# Substitutions in a minibinder against a DUF6699 protein

Target, a DUF6699 domain-containing protein from Brassicaceae: MGNTLIQPLNLSSLLDSVSWTISEPTSTANVIIDSFSASGHKDIERISLSAFFDAKKNDSFTHSMRLLTESERMELVYKNHFITLLLPIDWYGEMGPSSRSYFSETGFTCQQILQHIYEFYQENMSEEEIKAAIHTNSRQSEKLRAADSVLKDGKTVFKRIQYLGSQNGFEMLKRVSSFNCSNIYELIIKA

Starting minibinder, 63 residues: SKEEALDEYIEYFREREKRYRKRIANASSGEERERLLYFFPLFLSYFADMLADVLELLDKFDD

Backbone model:
Amino acid sequence: MGNTLIQPLNLSSLLDSVSWTISEPTSTANVIIDSFSASGHKDIERISLSAFFDAKKNDSFTHSMRLLTESERMELVYKNHFITLLLPIDWYGEMGPSSRSYFSETGFTCQQILQHIYEFYQENMSEEEIKAAIHTNSRQSEKLRAADSVLKDGKTVFKRIQYLGSQNGFEMLKRVSSFNCSNIYELIIKA
Amino acid sequence: SKEEALDEYIEYFREREKRYRKRIANASSGEERERLLYFFPLFLSYFADMLADVLELLDKFDD
């Protein structure tokens, strides 16, 4: 059980360090460098857990952040030629997820993965998605129902990022299946 | 392999379908059950789209 928990066979850990608001262009994506990581591994090992939690609590502990470099954007983060991303429709997971599948002869760079995610959320919701979304009890559904009641040509147009809401931080891509060579990854979002 | 990749997608579908059917069976109100009647067909549509994409892309590997 324990020795299989951390081996995503094909996905780089660089994506786990990305900090990005999905509603913003991928050029704004950052990498989080913990003060531990920036100062070296030996310093990290010598910091007590109590001191770490106290700094975090007092908002005096600062993570270093910087934009992804060109080298990092071009780093291969997924080496297989085929990937399916599961992409949440709403924050609470009442609907979906939807999905997008991609092919690349050379695998996928960090930039390609982030750009695919960005583009999905810049799309308009389908009529089927809007019809289902109107029946949820969320603040985004209230906005959608209000927009639907003000129709210009009889159709509601609502972007996926608008329905996802203001809590659209990139967290990680999580492996979905127990297969050794998984092609299906779920986008996890955070506030 | 292509068969192993396809098996992964079939397993994903079976697990998600099982969850939806359980949500419907455990719905505490008629309103909740009615909402699930909108969500389950949408899930089936998403999976159909996903499967179509996967099959098309796997055919490209054969070439």
């Amino acid at each position: 059980m324990g020795n299989t928990l951390i081996q995503p066979l094909n996905l780089s850990s660089l994506l786990d360090s990305v900090s990005w608001t999905i509603s913003e262009p991928t050029s704004t994506a950052n990498v989080i460098i913990d003060s531990f990581s920036a100062s070296g591994h030996k310093d990290i090992e010598r910091i007590s857990l109590s001191a770490f939690f106290d700094a975090k609590k007092n908002d005096s502990f600062t993570h270093s952040m910087r934009l992804l470099t060109e080298s990092e954007r071009m780093e291969l983060v997924y080496k297989n030629h085929f990937i399916t991303l599961l992409l949440p429709i709403d924050w609470y997971g009442e609907m979906g997820p939807s999905s997008r599948s991609y092919f690349s002869e050379t695998g996928f760079t960090c930039q390609q993965i982030l750009q695919h995610i960005y583009e999905f959320y810049q799309e308009n919701m389908s009529e089927e998605e809007i019809k289902a979304a109107i029946h949820t009890n969320s603040r985004q559904s209230e906005k959608l129902r209000a927009a639907d009641s003000v129709l210009k040509d009889g159709k509601t147009v609502f972007k996926r990022i608008q329905y996802l809401g203001s809590q659209n931080g990139f967290e990680m891509l999580k492996r979905v299946s127990s297969f050794n060579c998984s092609n299906i990854y779920e986008l996890i979002i955070k506030a | 392999s292509k068969e192993e990749a396809l098996d992964e997608y079939i397993e994903y579908f079976r697990e998600r379908e099982k969850r939806y059917r359980k949500r419907i069976a455990n719905a505490s109100s008629g309103e909740e059950r009615e909402r699930l009647l909108y969500f389950f067909p949408l899930f089936l549509s998403y999976f159909a789209d996903m499967l179509a994409d996967v099959l098309e892309l796997l055919d490209k590997f054969d070439d």

The target site comprised strands (including F82–L86, S98–F103 and I184), loops around G96 and F179, and a helix bearing E128–H135. Binder helix 1 lay against the strands and loops, while helix 2 ran from the target helix to F103. All structures and binding effects described here were computed, not measured. Each mutant was compared with the parent sequence, the best design at that point.

1. Predicted binding after Y38K was stronger. The helix 2 tyrosine had packed against and hydrogen-bonded to target H135, which the lysine only grazed. Elsewhere, binder R16 gained contact with target P97, while binder Y20 and F61 lost contacts. These changes did not readily explain the improvement. Y38K entered the parent sequence.

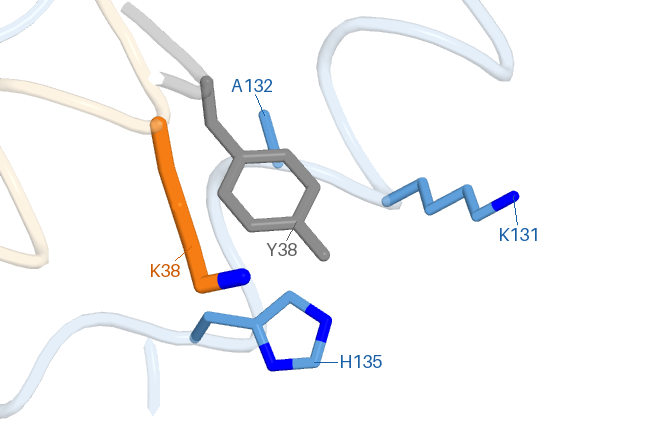
Y38K, with the old side chain gray, the new one orange, and target K131, A132 and H135 blue. Throughout, dashed lines are the polar contacts of just the one model drawn; only those that persist from model to model count as bonds in the text.

2. For Y9H, F39L and Y46M together, the model indicated impaired binding. In helix 1, H9 preserved the tyrosine's packing and its hydrogen bond to target T84. In helix 2, L39 lost contacts including target E94 and M95, and M46 gave up both the packing on target G96–S98 and the hydrogen bond to E129. Losing Y46 was a plausible cause, though not isolated here. The parent was retained.

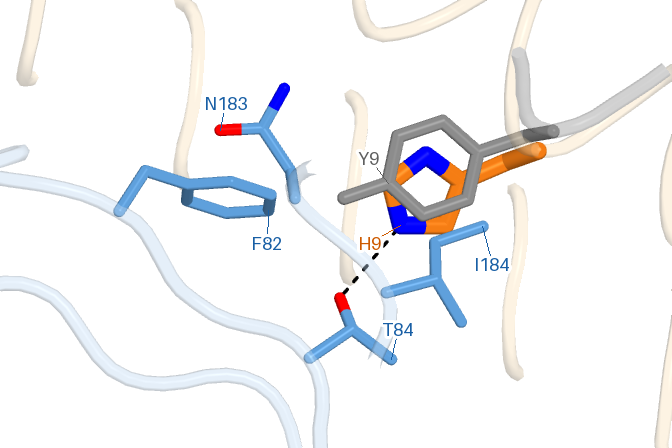
Y9H with target F82, T84, N183 and I184.

3. By the model's reckoning, the Y46R mutant was a weaker binder than the parent sequence. Arginine formed a salt bridge with target E129 and hydrogen bonds to the M95–P97 backbone, but the tyrosine's packing disappeared, as did some made by binder L42 and M50. Polar contacts apparently could not replace an aromatic ring here, and Y46 stayed.

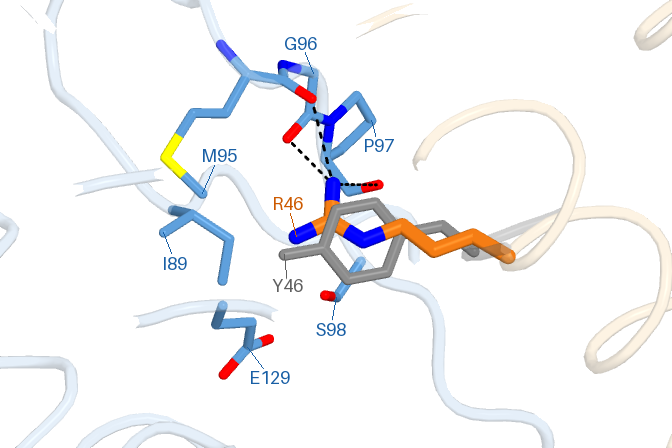
Y46R with target I89, M95–S98 and E129.

4. The computed effect of E11Y, R35H and L57F on target engagement was a large reduction. In the parent, E11 had no stable contact, R35 formed a salt bridge with target E94, and L57 rested on target F82, S101 and Y102. The mutant could not be placed reliably, so the responsible substitution remained unknown. None was kept.

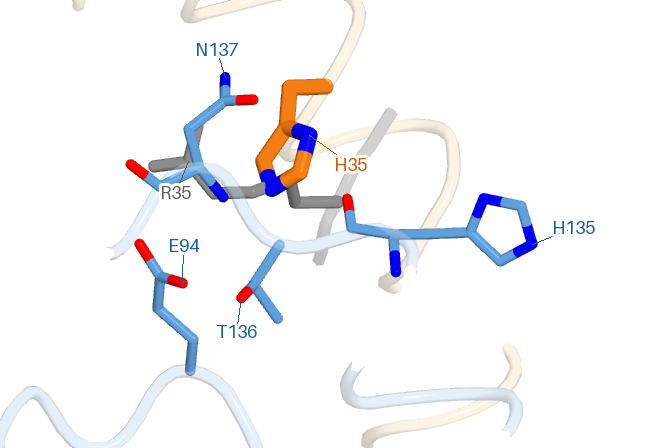
R35H with target E94, H135, T136 and N137.

5. With Y20W, the binder's predicted hold on the target was essentially unchanged. The helix 1 tyrosine had only brushed target E94, and tryptophan found no lasting contact, consistent with a peripheral position. The parent sequence stood.

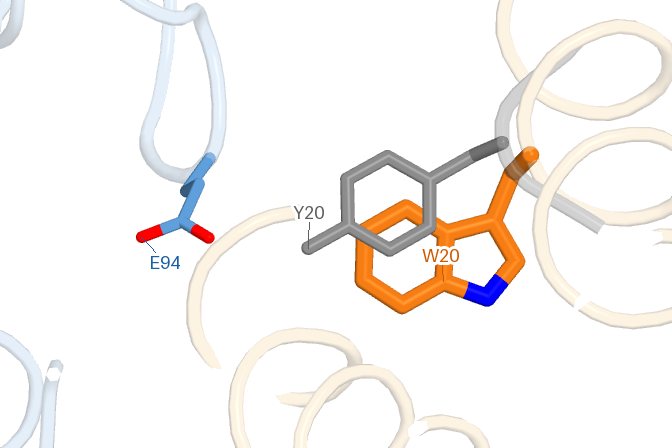
Y20W beside target E94.

6. Modelled binding after F39L was about the same. Phenylalanine had touched target E94, M95, A132, A133 and T136; leucine retained A132 and T136, and binder R35 gained packing against target H135. The ring thus seemed dispensable, which pointed to the other substitutions, or the combination, as the problem in mutant 2. The parent was unchanged.

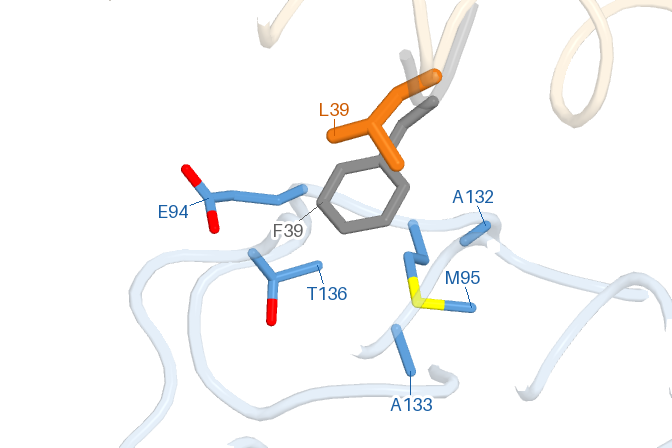
F39L with target E94, M95, A132, A133 and T136.

7. Model output for M50I showed severely impaired binding. Methionine had reached from helix 2 to target T84 and S99, and the mutant yielded no dependable complex. Isoleucine is shorter and branches near the backbone, so it may have fitted poorly where a flexible chain had lain. M50 was retained.

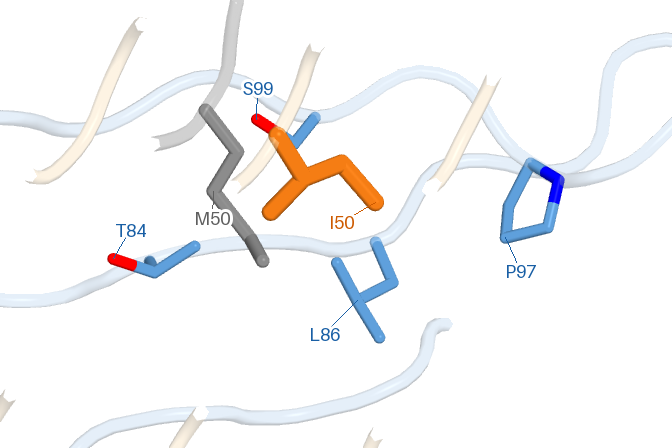
M50I with target T84, L86, P97 and S99.

8. The model judged the F39W mutant a far weaker binder than the parent sequence. Tryptophan kept most of the phenylalanine's contacts and added a hydrogen bond to the target A132 backbone. However, binder E8 lost its bond to the target I184 backbone, and binder R16 and L42 lost packing on target P97 and M95, respectively. Since leucine was tolerated, excess bulk may have shifted the binder. F39W was discarded.

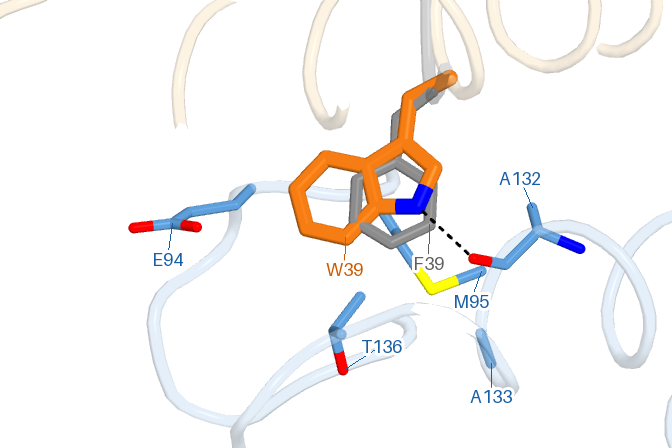
F39W with target E94, M95, A132, A133 and T136.

9. Together, E8D, R35Y and V54L greatly reduced predicted target engagement. In the parent, E8 hydrogen-bonded to target S182, N183 and I184, R35 paired with target E94, and V54 lay against target F82. No reliable binding mode emerged for the mutant. A shorter acid, a lost charge or a bulkier side chain could each have contributed, and all were dropped.

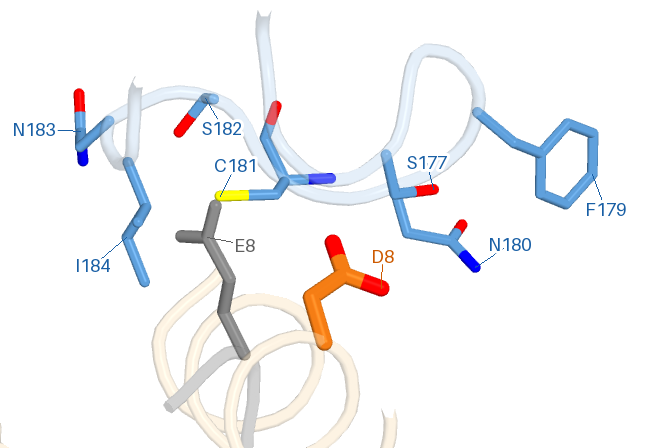
E8D with target S177 and F179–I184.

10. With Y9F, the binder's modelled hold loosened sharply. Tyrosine had packed against target F82, T84 and I184 and hydrogen-bonded to T84; without its hydroxyl, the binder's placement became uncertain. That bond was therefore probably important, and histidine had preserved it in mutant 2, which still docked. Y9 stayed.

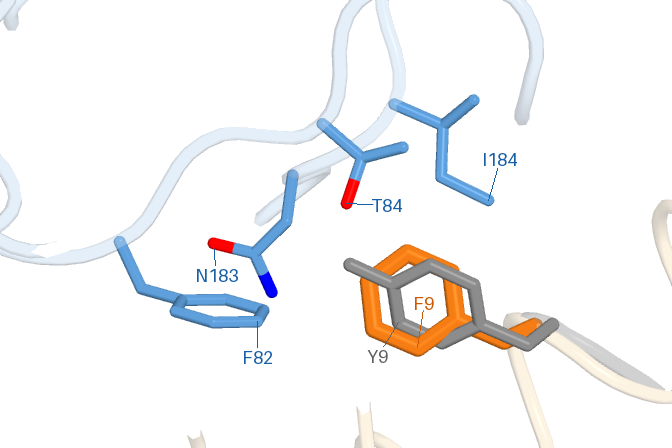
Y9F overlaid on the parent pose, with target F82, T84, N183 and I184.

11. Predicted binding after D53R was much weaker. The helix 2 aspartate had made no persistent contact, and the mutant had no trustworthy pose, so contacts offered no explanation. Repulsion from nearby target R100 was one possibility. The substitution was rejected.

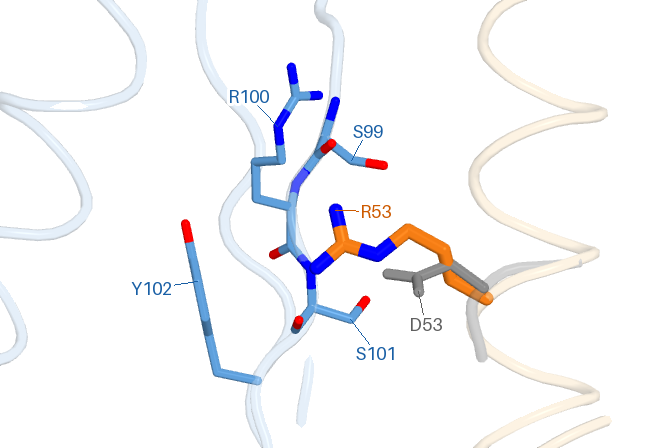
D53R overlaid on the parent pose, with target S99–Y102.

12. For L36F, the model returned essentially unaltered binding. Phenylalanine in helix 2 packed against target E94, which leucine had scarcely reached. Binder Y20 gained a hydrogen bond to the target G96 backbone, while binder L57 lost contact with target Y102, perhaps offsetting the gains. L36 was kept.

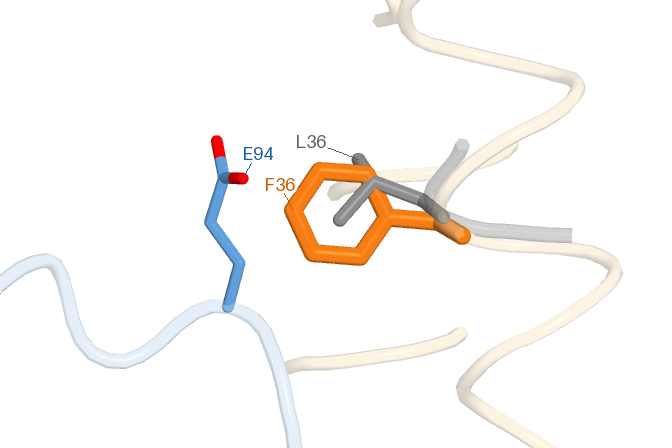
L36F beside target E94.

13. As modelled, the mutant carrying Y12E, R16A and F61L was a far weaker binder than the parent sequence. Y12 had covered target L86, V176 and I184, R16 had touched target P97, and F61 had met target F103. The new complex was too uncertain to interpret. Placing a charge against the hydrophobic patch under Y12 may have been costly, but the effects were not separable. The parent was retained.

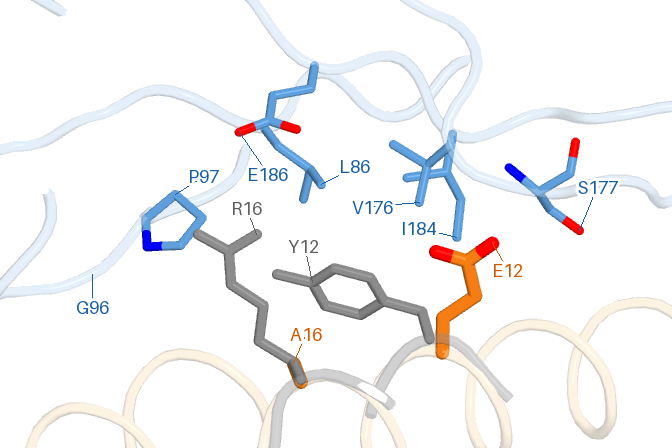
Y12E and R16A overlaid on the parent pose, with target L86, G96, P97, V176 and I184.

14. The computed effect of Y20W, F39L and D53E was improved target engagement. W20, like the tyrosine, only skimmed target E94. L39 lost target E94, M95 and A133 but packed against A132, H135 and T136. Unlike the aspartate, E53 reached target R100 and S101 and hydrogen-bonded to the S101 backbone. A longer acid near R100 was a plausible source of the gain, given the D53R result and the neutrality of Y20W and F39L alone, but D53E was never tested singly. All three entered the parent sequence.

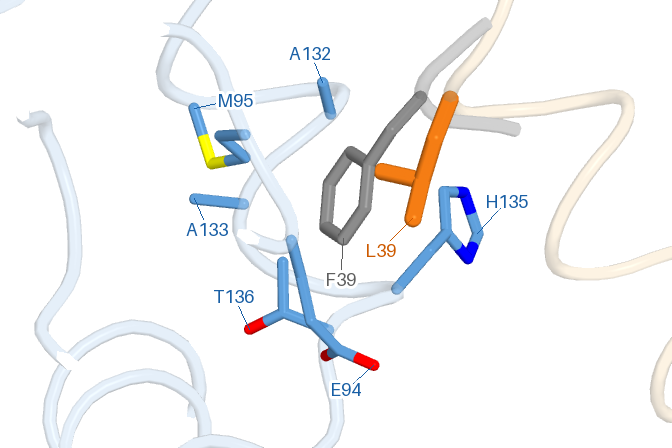
F39L with target E94, M95, A132, A133, H135 and T136.

15. With E4Q, E15R and V54A, the predicted hold on the target loosened. In helix 1, position 4 had no stable contact before or after, while R15 gained a hydrogen bond to the target V176 backbone. A54 still touched target F82. Alanine may have covered that ring less fully than valine, but the contacts did not establish a cause. None was adopted.

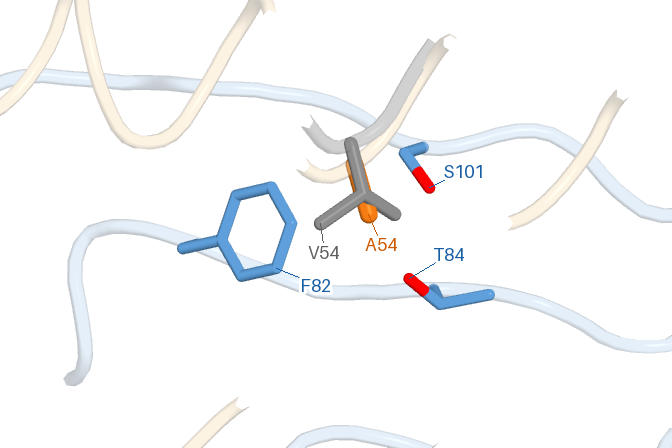
V54A with target F82, T84 and S101.

The best design was mutant 14, carrying Y20W, Y38K, F39L and D53E. It was predicted to bind far better than the starting design, with a confidently modelled interface.

Final sequence: SKEEALDEYIEYFREREKRWRKRIANASSGEERERLLKLFPLFLSYFADMLAEVLELLDKFDD

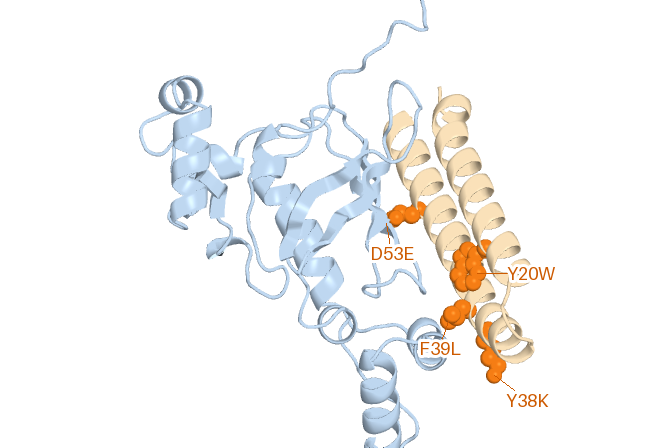
The final complex, with the target pale blue, the binder pale orange, and side chains that differ from the start as orange spheres.

On binder helix 1, the predictions favored a ring able to hydrogen-bond to target T84 at position 9. The preferred interface also used E8 to bond to target S182–I184 and Y12 to cover target L86, though neither was varied alone. On helix 2, they favored lysine over tyrosine at 38, leucine or phenylalanine at 39, tyrosine at 46 against target G96–S98 and E129, and methionine at 50 against target T84 and S99. Evidence from combined substitutions was consistent with keeping R35 beside target E94, glutamate at 53 beside target R100 and S101, and aliphatic V54 and L57 over target F82.

The predictions disfavored phenylalanine at 9, tryptophan at 39, isoleucine at 50, and arginine at 46 or 53. Larger aromatic side chains at 20 or 36 made little difference alone, and added hydrogen bonds did not by themselves ensure better predicted binding.